Nanobody variants against a bAvd-like domain

A tryptophan, the only one in the target sequence, lay on a helix at the binding site, which also offered a proline and several acidic side chains. The target was a bAvd-like domain-containing protein from Bacteroidota, and the binder was a nanobody. All structures and binding effects were computed, not measured.

Target sequence: MAIYDNLPVFKETYDLLLQFIRLSNGLQRDFRYTIGERLRSVMMDLCIDIYRANADREKLTFIATAREKVVAIKIQIRVLHDTRQISTKQYAQLIDHIESISKQLASWNKYVKKQRTENELK

Starting nanobody: QVQLVESGGGMVQPGGSLRLSCAASGFTFKYYAMAWVRRAPGKGPEWVSTITVFSGSTNYADSVKGRFTISRDNAKNTLYLQMNSLKPEDTALYYCARVSGFGPMRSLEGLDYWGQGTQVTVSS

Backbone model:
Amino acid sequence: MAIYDNLPVFKETYDLLLQFIRLSNGLQRDFRYTIGERLRSVMMDLCIDIYRANADREKLTFIATAREKVVAIKIQIRVLHDTRQISTKQYAQLIDHIESISKQLASWNKYVKKQRTENELK
Amino acid sequence: QVQLVESGGGMVQPGGSLRLSCAASGFTFKYYAMAWVRRAPGKGPEWVSTITVFSGSTNYADSVKGRFTISRDNAKNTLYLQMNSLKPEDTALYYCARVSGFGPMRSLEGLDYWGQGTQVTVSS
Repeated sequence: MAIYDNLPVFKETYDLLLQFIRLSNGLQRDFRYTIGERLRSVMMDLCIDIYRANADREKLTFIATAREKVVAIKIQIRVLHDTRQISTKQYAQLIDHIESISKQLASWNKYVKKQRTENELK
Repeated sequence: QVQLVESGGGMVQPGGSLRLSCAASGFTFKYYAMAWVRRAPGKGPEWVSTITVFSGSTNYADSVKGRFTISRDNAKNTLYLQMNSLKPEDTALYYCARVSGFGPMRSLEGLDYWGQGTQVTVSS
């Protein structure tokens, strides 16, 4: 997939999804088929938002939607840790991933706004 | 405030080697993909290499593939470029840059902060 090899934030988001899919096999059944499936779905949708933001001229809408999904992911990862479904080590690794994605989306948003302002002043 | 400071440039004969360093501060280095960019005399900037965050995946311009190696040390907030088998056409000002999250490979788009650069000169 060309975007996986060519857009670092997409690669990192896709890799987070794969890491969670592997981890989810260890969740207790009730969690796996509820919050586990929901978390996989929102991580996939985050990948799609990043794909759309890269391809579309109206980037800020997709970046904003992606940033909302980052919040949802953080909350659900925290719930898995608080309910002892993932270890503190697993939690730290997932949170490091999602925090990196969060920072990159924020800097992407700022970059796009800066480019709009510079273009409008021309 | 984001700061990127390159070092390790200098003069070297063709076939020689140099190792560039980039010290990063003012942001959480381990959370960002990082890139090297160069500007040859009389030319515009050219993307050289990018390294991702967790997997450490790397990508290189075709002109440097097999000769240059990008790496990072997240504990030291430092980005590196090992340059081997240097050629006169590698002569350039080399910049360290941070990827804003949208910066595609093989492109200068989305590089939101740049260092001042370190000069590499390859000549007899």

Residues were numbered sequentially along each chain. At the start, the binder's CDR1 formed a salt bridge from K30 to target D96 and laid Y31 along the same helix. CDR2 placed F54 against target D96, H97 and S100, while CDR3 brought F102 to target W108 and M105 to target N6 and P8.

1. With G to L at position 101 and D to Y at position 112, the mutant was predicted to bind much more weakly than the start. Both original residues had only grazed the target, and the mutant could not be placed reliably. Binder G101 lay near target V9, Q104 and W108, where leucine may have lacked room.

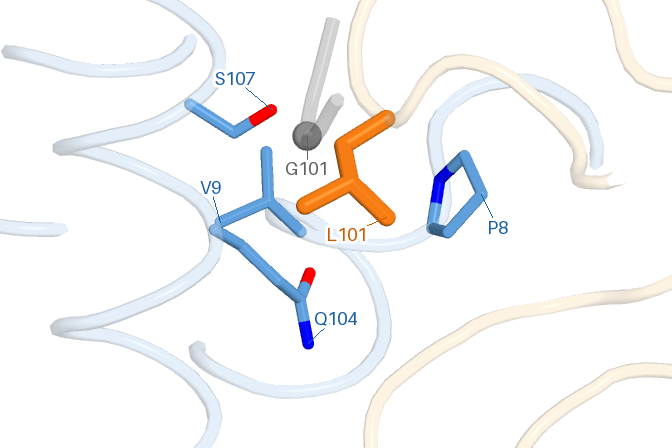
G to L at position 101, with the old side chain gray, the new one orange, and target P8, V9, Q104 and S107 blue. The close-ups each come from a single predicted structure, whose polar contacts are dashed; the description keeps to bonds found in a majority of the models.

2. Changing Y to D at position 32 and M to N at position 105 gave a much poorer predicted binder than the start. Binder Y32 had rested against target K103, and M105 against target N6 and P8. No trustworthy complex emerged, but the shorter, polar replacements probably offered less packing surface.

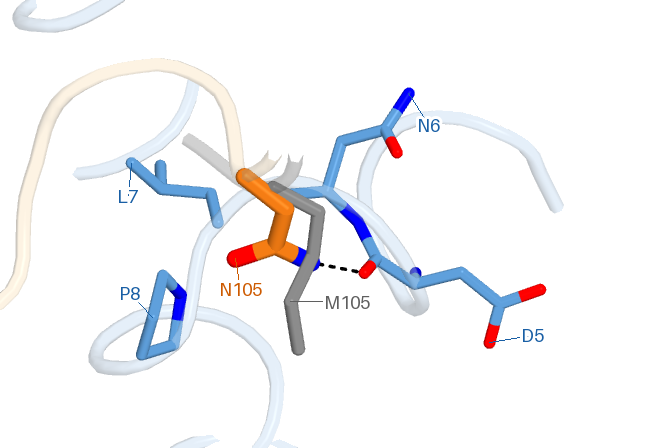
M to N at position 105, beside target N6, L7 and P8.

3. The mutant with F to Y at position 102 and R to E at position 106 was predicted to bind more tightly and became the running best. Binder Y102 kept an aromatic ring against target W108 and Y111, trading target K59 for S107. Nearby, binder G101 gained backbone hydrogen bonds to target V9 and Q104, perhaps outweighing lost packing at target P8 and K103. Position 106 made no lasting contact in either form, so its share was unclear.

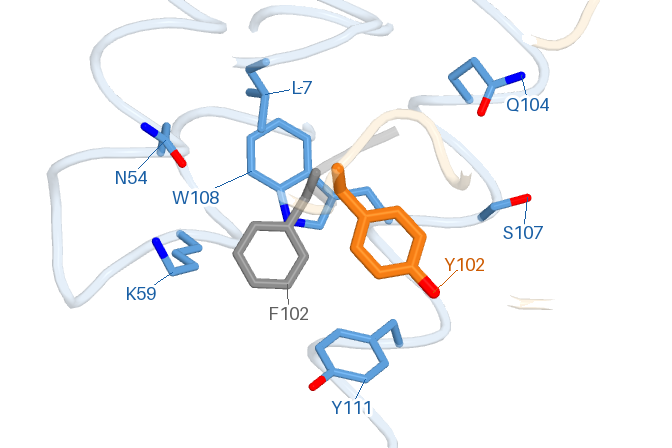
F to Y at position 102, among target K59, S107, W108 and Y111.

4. Combining F to T at position 54 with S to T at position 100 made a far poorer predicted binder. Its placement was uncertain. Binder S100 had hardly met the target, whereas F54 had covered target D96, H97 and S100, making the lost ring the likelier cause.

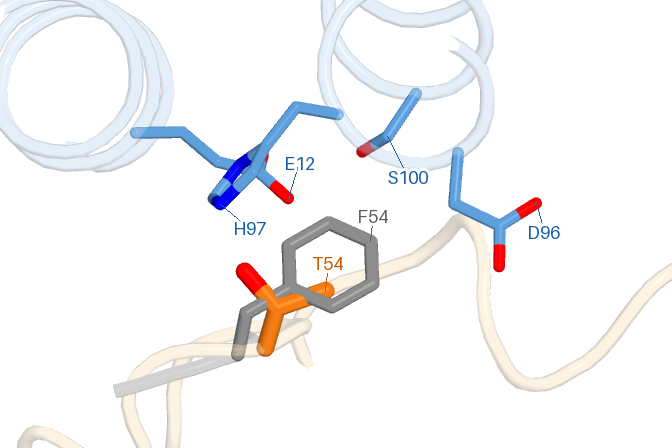
F to T at position 54, near target E12, D96, H97 and S100.

5. V to T at position 53 and S to A at position 100 produced a better predicted binder, and both mutations were carried forward. Binder V53 had leaned on target E12; threonine, similar in size but more polar, made a backbone hydrogen bond to it. Binder A100 touched the target only lightly, while A33 and T52 regained their packing against target P8.

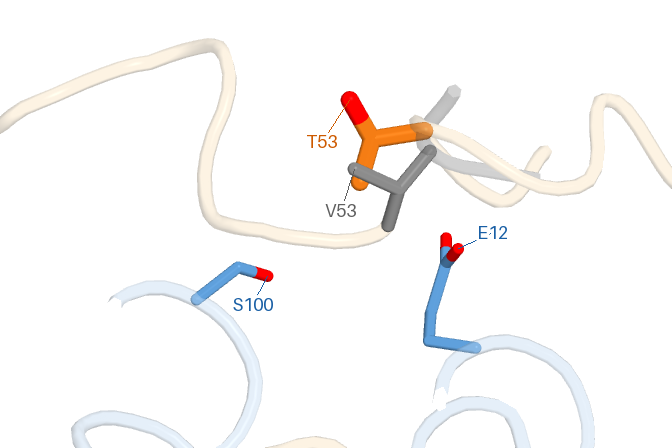
V to T at position 53, with target E12 and S100.

6. After A to L at position 33 and T to K at position 53, the nanobody was predicted to bind far more weakly. Binder L33 still met target P8, and K53 formed a salt bridge with target E12. However, hydrogen bonds from binder Y31 to target D96 and from the backbone of positions 53 and 54 to target E12 disappeared. The larger side chains may have disturbed their neighbours.

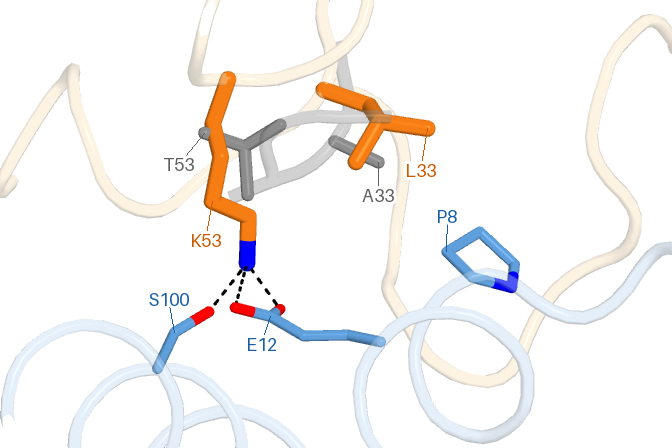
T to K at position 53 and A to L at position 33, with target P8, E12 and S100.

7. T to V at position 52 with G to S at position 103 yielded a better predicted binder, the new running best. Binder V52 kept the contact with target P8 and added target E12, while S103, like the glycine, only skimmed target N6, L7 and P8. Binder Y32 and G101 also regained contacts with target Q104, suggesting a closer overall fit.

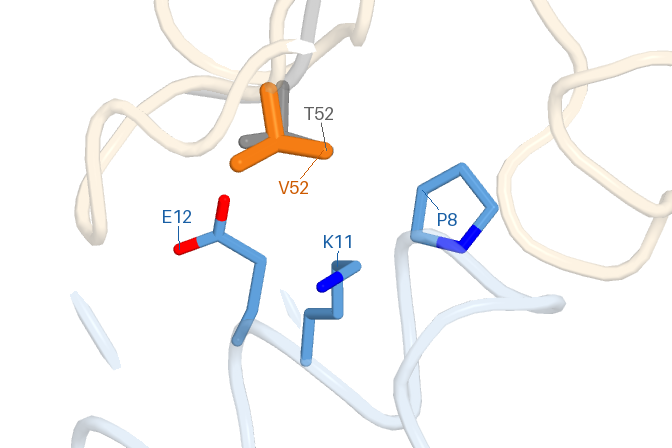
T to V at position 52, beside target P8, K11 and E12.

8. A mutant carrying T to K at position 53 and F to Q at position 54 was predicted to bind more weakly. Both positions lost their backbone hydrogen bonds to target E12. Binder K53 merely brushed target H97 and Q54 found no steady partner, so these flexible polar side chains apparently failed to seat CDR2.

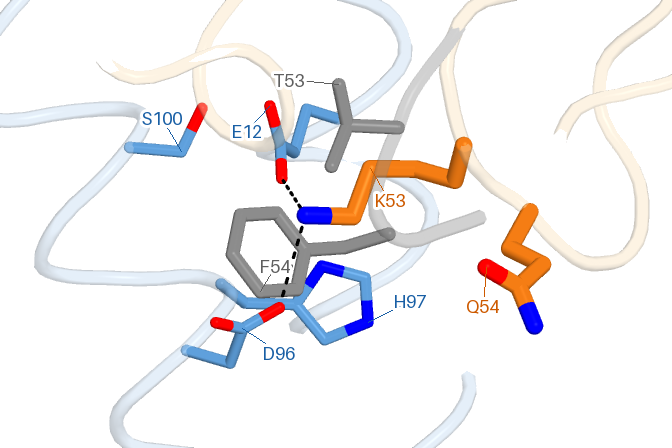
F to Q at position 54 and T to K at position 53, with the old binder overlaid on the new pose near target E12, D96 and H97.

9. Pairing T to R at position 53 with Y to V at position 102 gave a much poorer predicted binder. Binder R53 formed salt bridges with target E12 and D96, but binder F54 and Y31 lost their hydrogen bonds to those residues. Binder V102 kept target W108 while exchanging target S107 and Y111 for L7, V9 and N54. The new contacts seemingly did not repay those displaced.

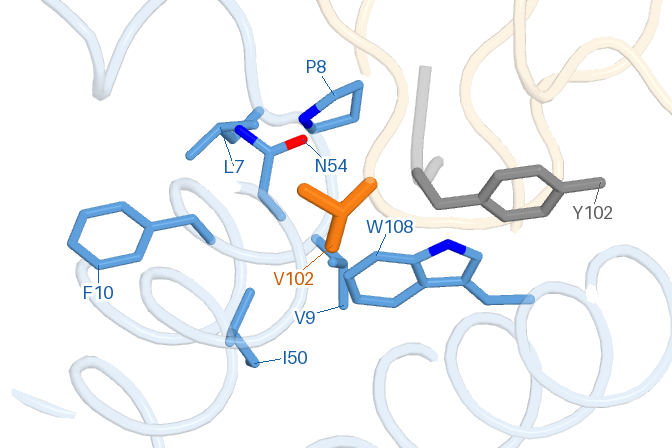
Y to V at position 102, among target L7, V9, N54 and W108.

10. With V to K at position 52 and Y to L at position 102, predicted binding was far weaker. No reliable arrangement of the chains was found. A charge beside target P8 and K11, or the loss of the ring against target W108 and Y111, could have been responsible.

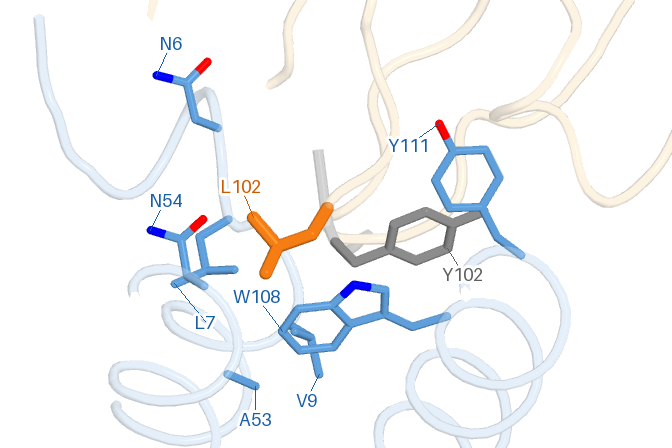
Y to L at position 102, near target L7, V9, W108 and Y111.

11. K to D at position 30 and Y to F at position 32 left a much poorer predicted binder. Binder F32 still lay against target Q104 and added target K103, but D30 lost the salt bridge to target D96. Turning a positive charge negative near that acid was the more plausible cause.

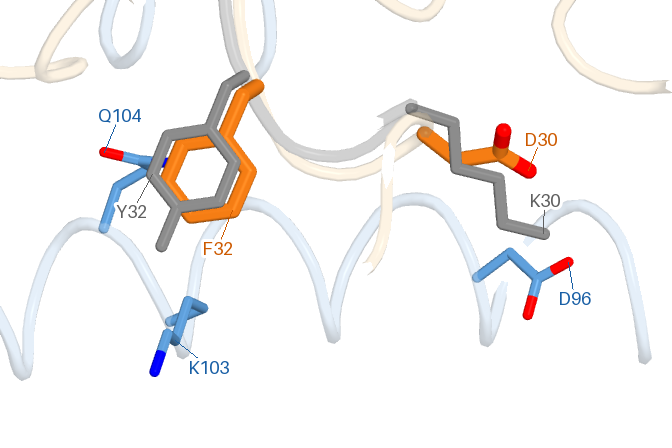
Y to F at position 32 and K to D at position 30, with target D96, K103 and Q104.

12. The mutant with F to H at position 54 and M to Y at position 105 was predicted to bind much more weakly. Binder H54 hydrogen-bonded to target E12 and D96 but packed only against target H97. Binder Y105 lost the backbone bond to target N6 and the packing against target P8 and K11. Added polar bonds apparently could not make up for these losses.

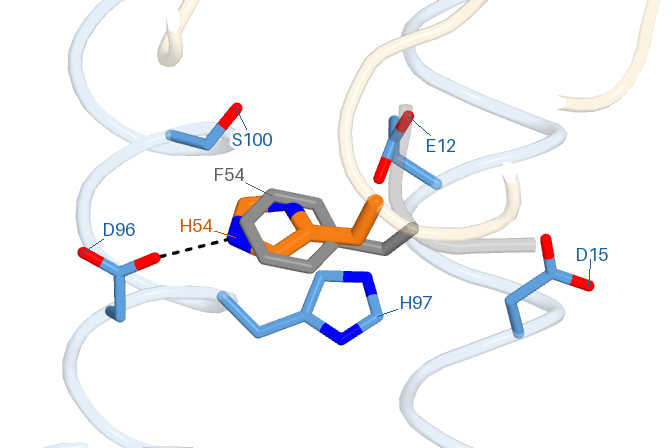
F to H at position 54, among target E12, D96, H97 and S100.

13. Introducing F to I at position 54 and S to G at position 55 made a far poorer predicted binder. Of the phenylalanine's partners, I54 retained only target H97, and G55 gave up the serine's contact with target D15. This suggested that position 54 needed a broad, flat shape as well as hydrophobicity, although glycine may also have loosened the loop.

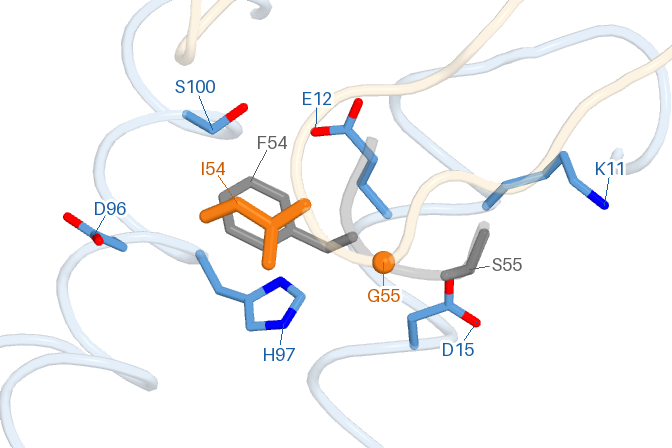
F to I at position 54 and S to G at position 55, near target E12, D15, D96 and H97.

14. With V to T at position 52 and V to N at position 99, the nanobody was predicted to bind more tightly and became the running best. The restored T52 met target P8 and K11, and binder S55 took over packing against target E12 from F54. Binder position 99 only grazed target P8 before and after, so the contacts did not clearly explain the gain.

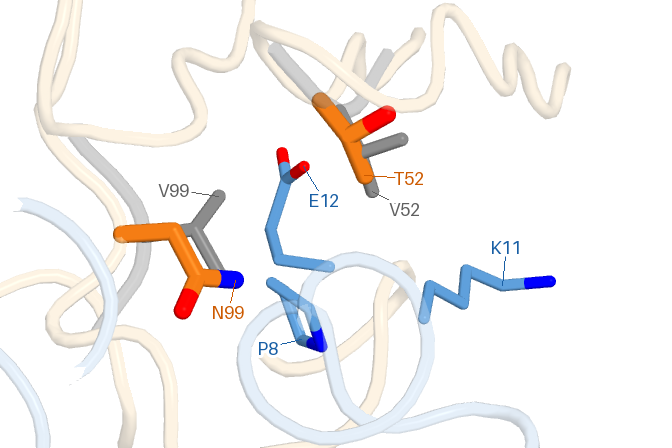
V to T at position 52 and V to N at position 99, with target P8, K11 and E12.

15. G to Y at position 101 and P to G at position 104 resulted in a much poorer predicted binder. Binder Y101 reached target Q104 but lost the backbone hydrogen bond to target V9, and G104 lost the proline's packing against target L7. Glycine's small size and proline's rigidity may both have shaped CDR3 for this surface.

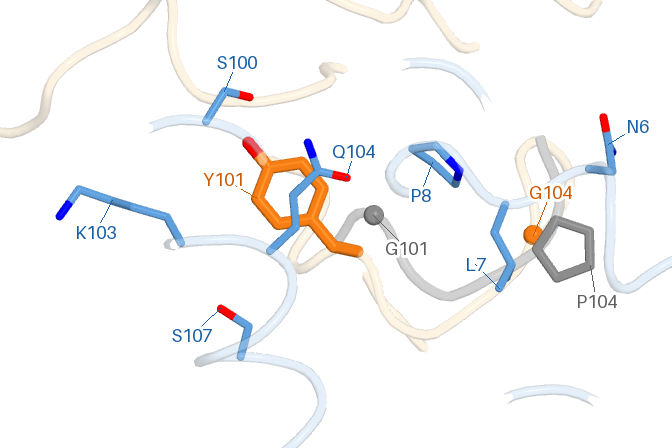
G to Y at position 101 and P to G at position 104, near target L7, P8 and Q104.

16. After F to R at position 54 and M to L at position 105, the mutant was predicted to bind far more weakly. Binder L105 preserved most of the methionine's contacts, and R54 formed a salt bridge with target D96 but left target S100. Binder T53 and S55 lost their backbone hydrogen bonds to target E12, suggesting that arginine had unsettled CDR2.

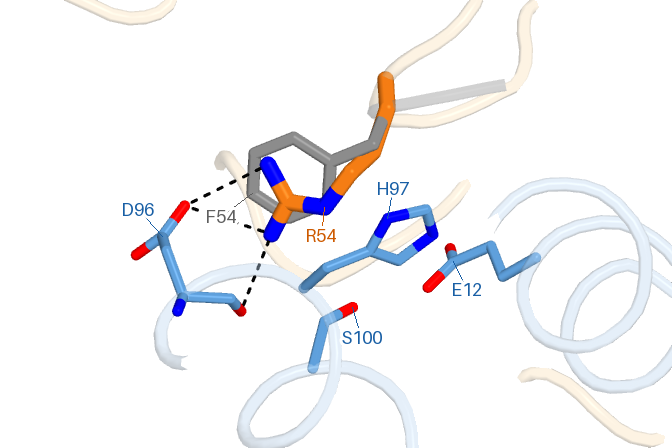
F to R at position 54, beside target E12, D96, H97 and S100.

The best design overall was mutant 14, a far better predicted binder than the start, with a confidently modelled interface. It differed from the start in carrying T53, N99, A100, Y102, S103 and E106.

Final nanobody: QVQLVESGGGMVQPGGSLRLSCAASGFTFKYYAMAWVRRAPGKGPEWVSTITTFSGSTNYADSVKGRFTISRDNAKNTLYLQMNSLKPEDTALYYCARNAGYSPMESLEGLDYWGQGTQVTVSS

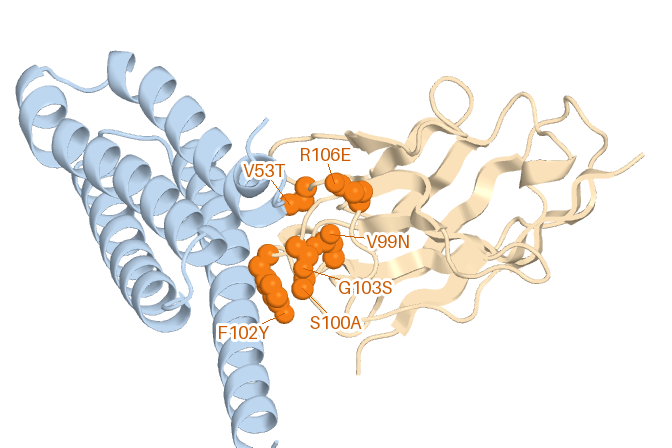
The whole final complex, with the target pale blue, the binder pale orange and side chains that differed from the start as orange spheres.

Because mutations came in pairs, preferences at single positions remained inferences. The predictions favored an interface carried by aromatic binder residues: Y31 along the target helix from D96 to Q104, F54 over target D96, H97 and S100, and Y102 against target W108 and Y111. Around these, they favored a positive K30 facing target D96, and compact residues at binder positions 33, 52, 53 and 55, which fitted against target P8 or let the CDR2 backbone bond to target E12. In CDR3, they favored G101 and M105 for backbone bonds to target V9 and N6, with P104 against target L7. They disfavored removing the rings at binder positions 54 and 102, an acid at 30, bulk at 33 or 101, and long positive side chains at 52 to 54, even where those formed new salt bridges.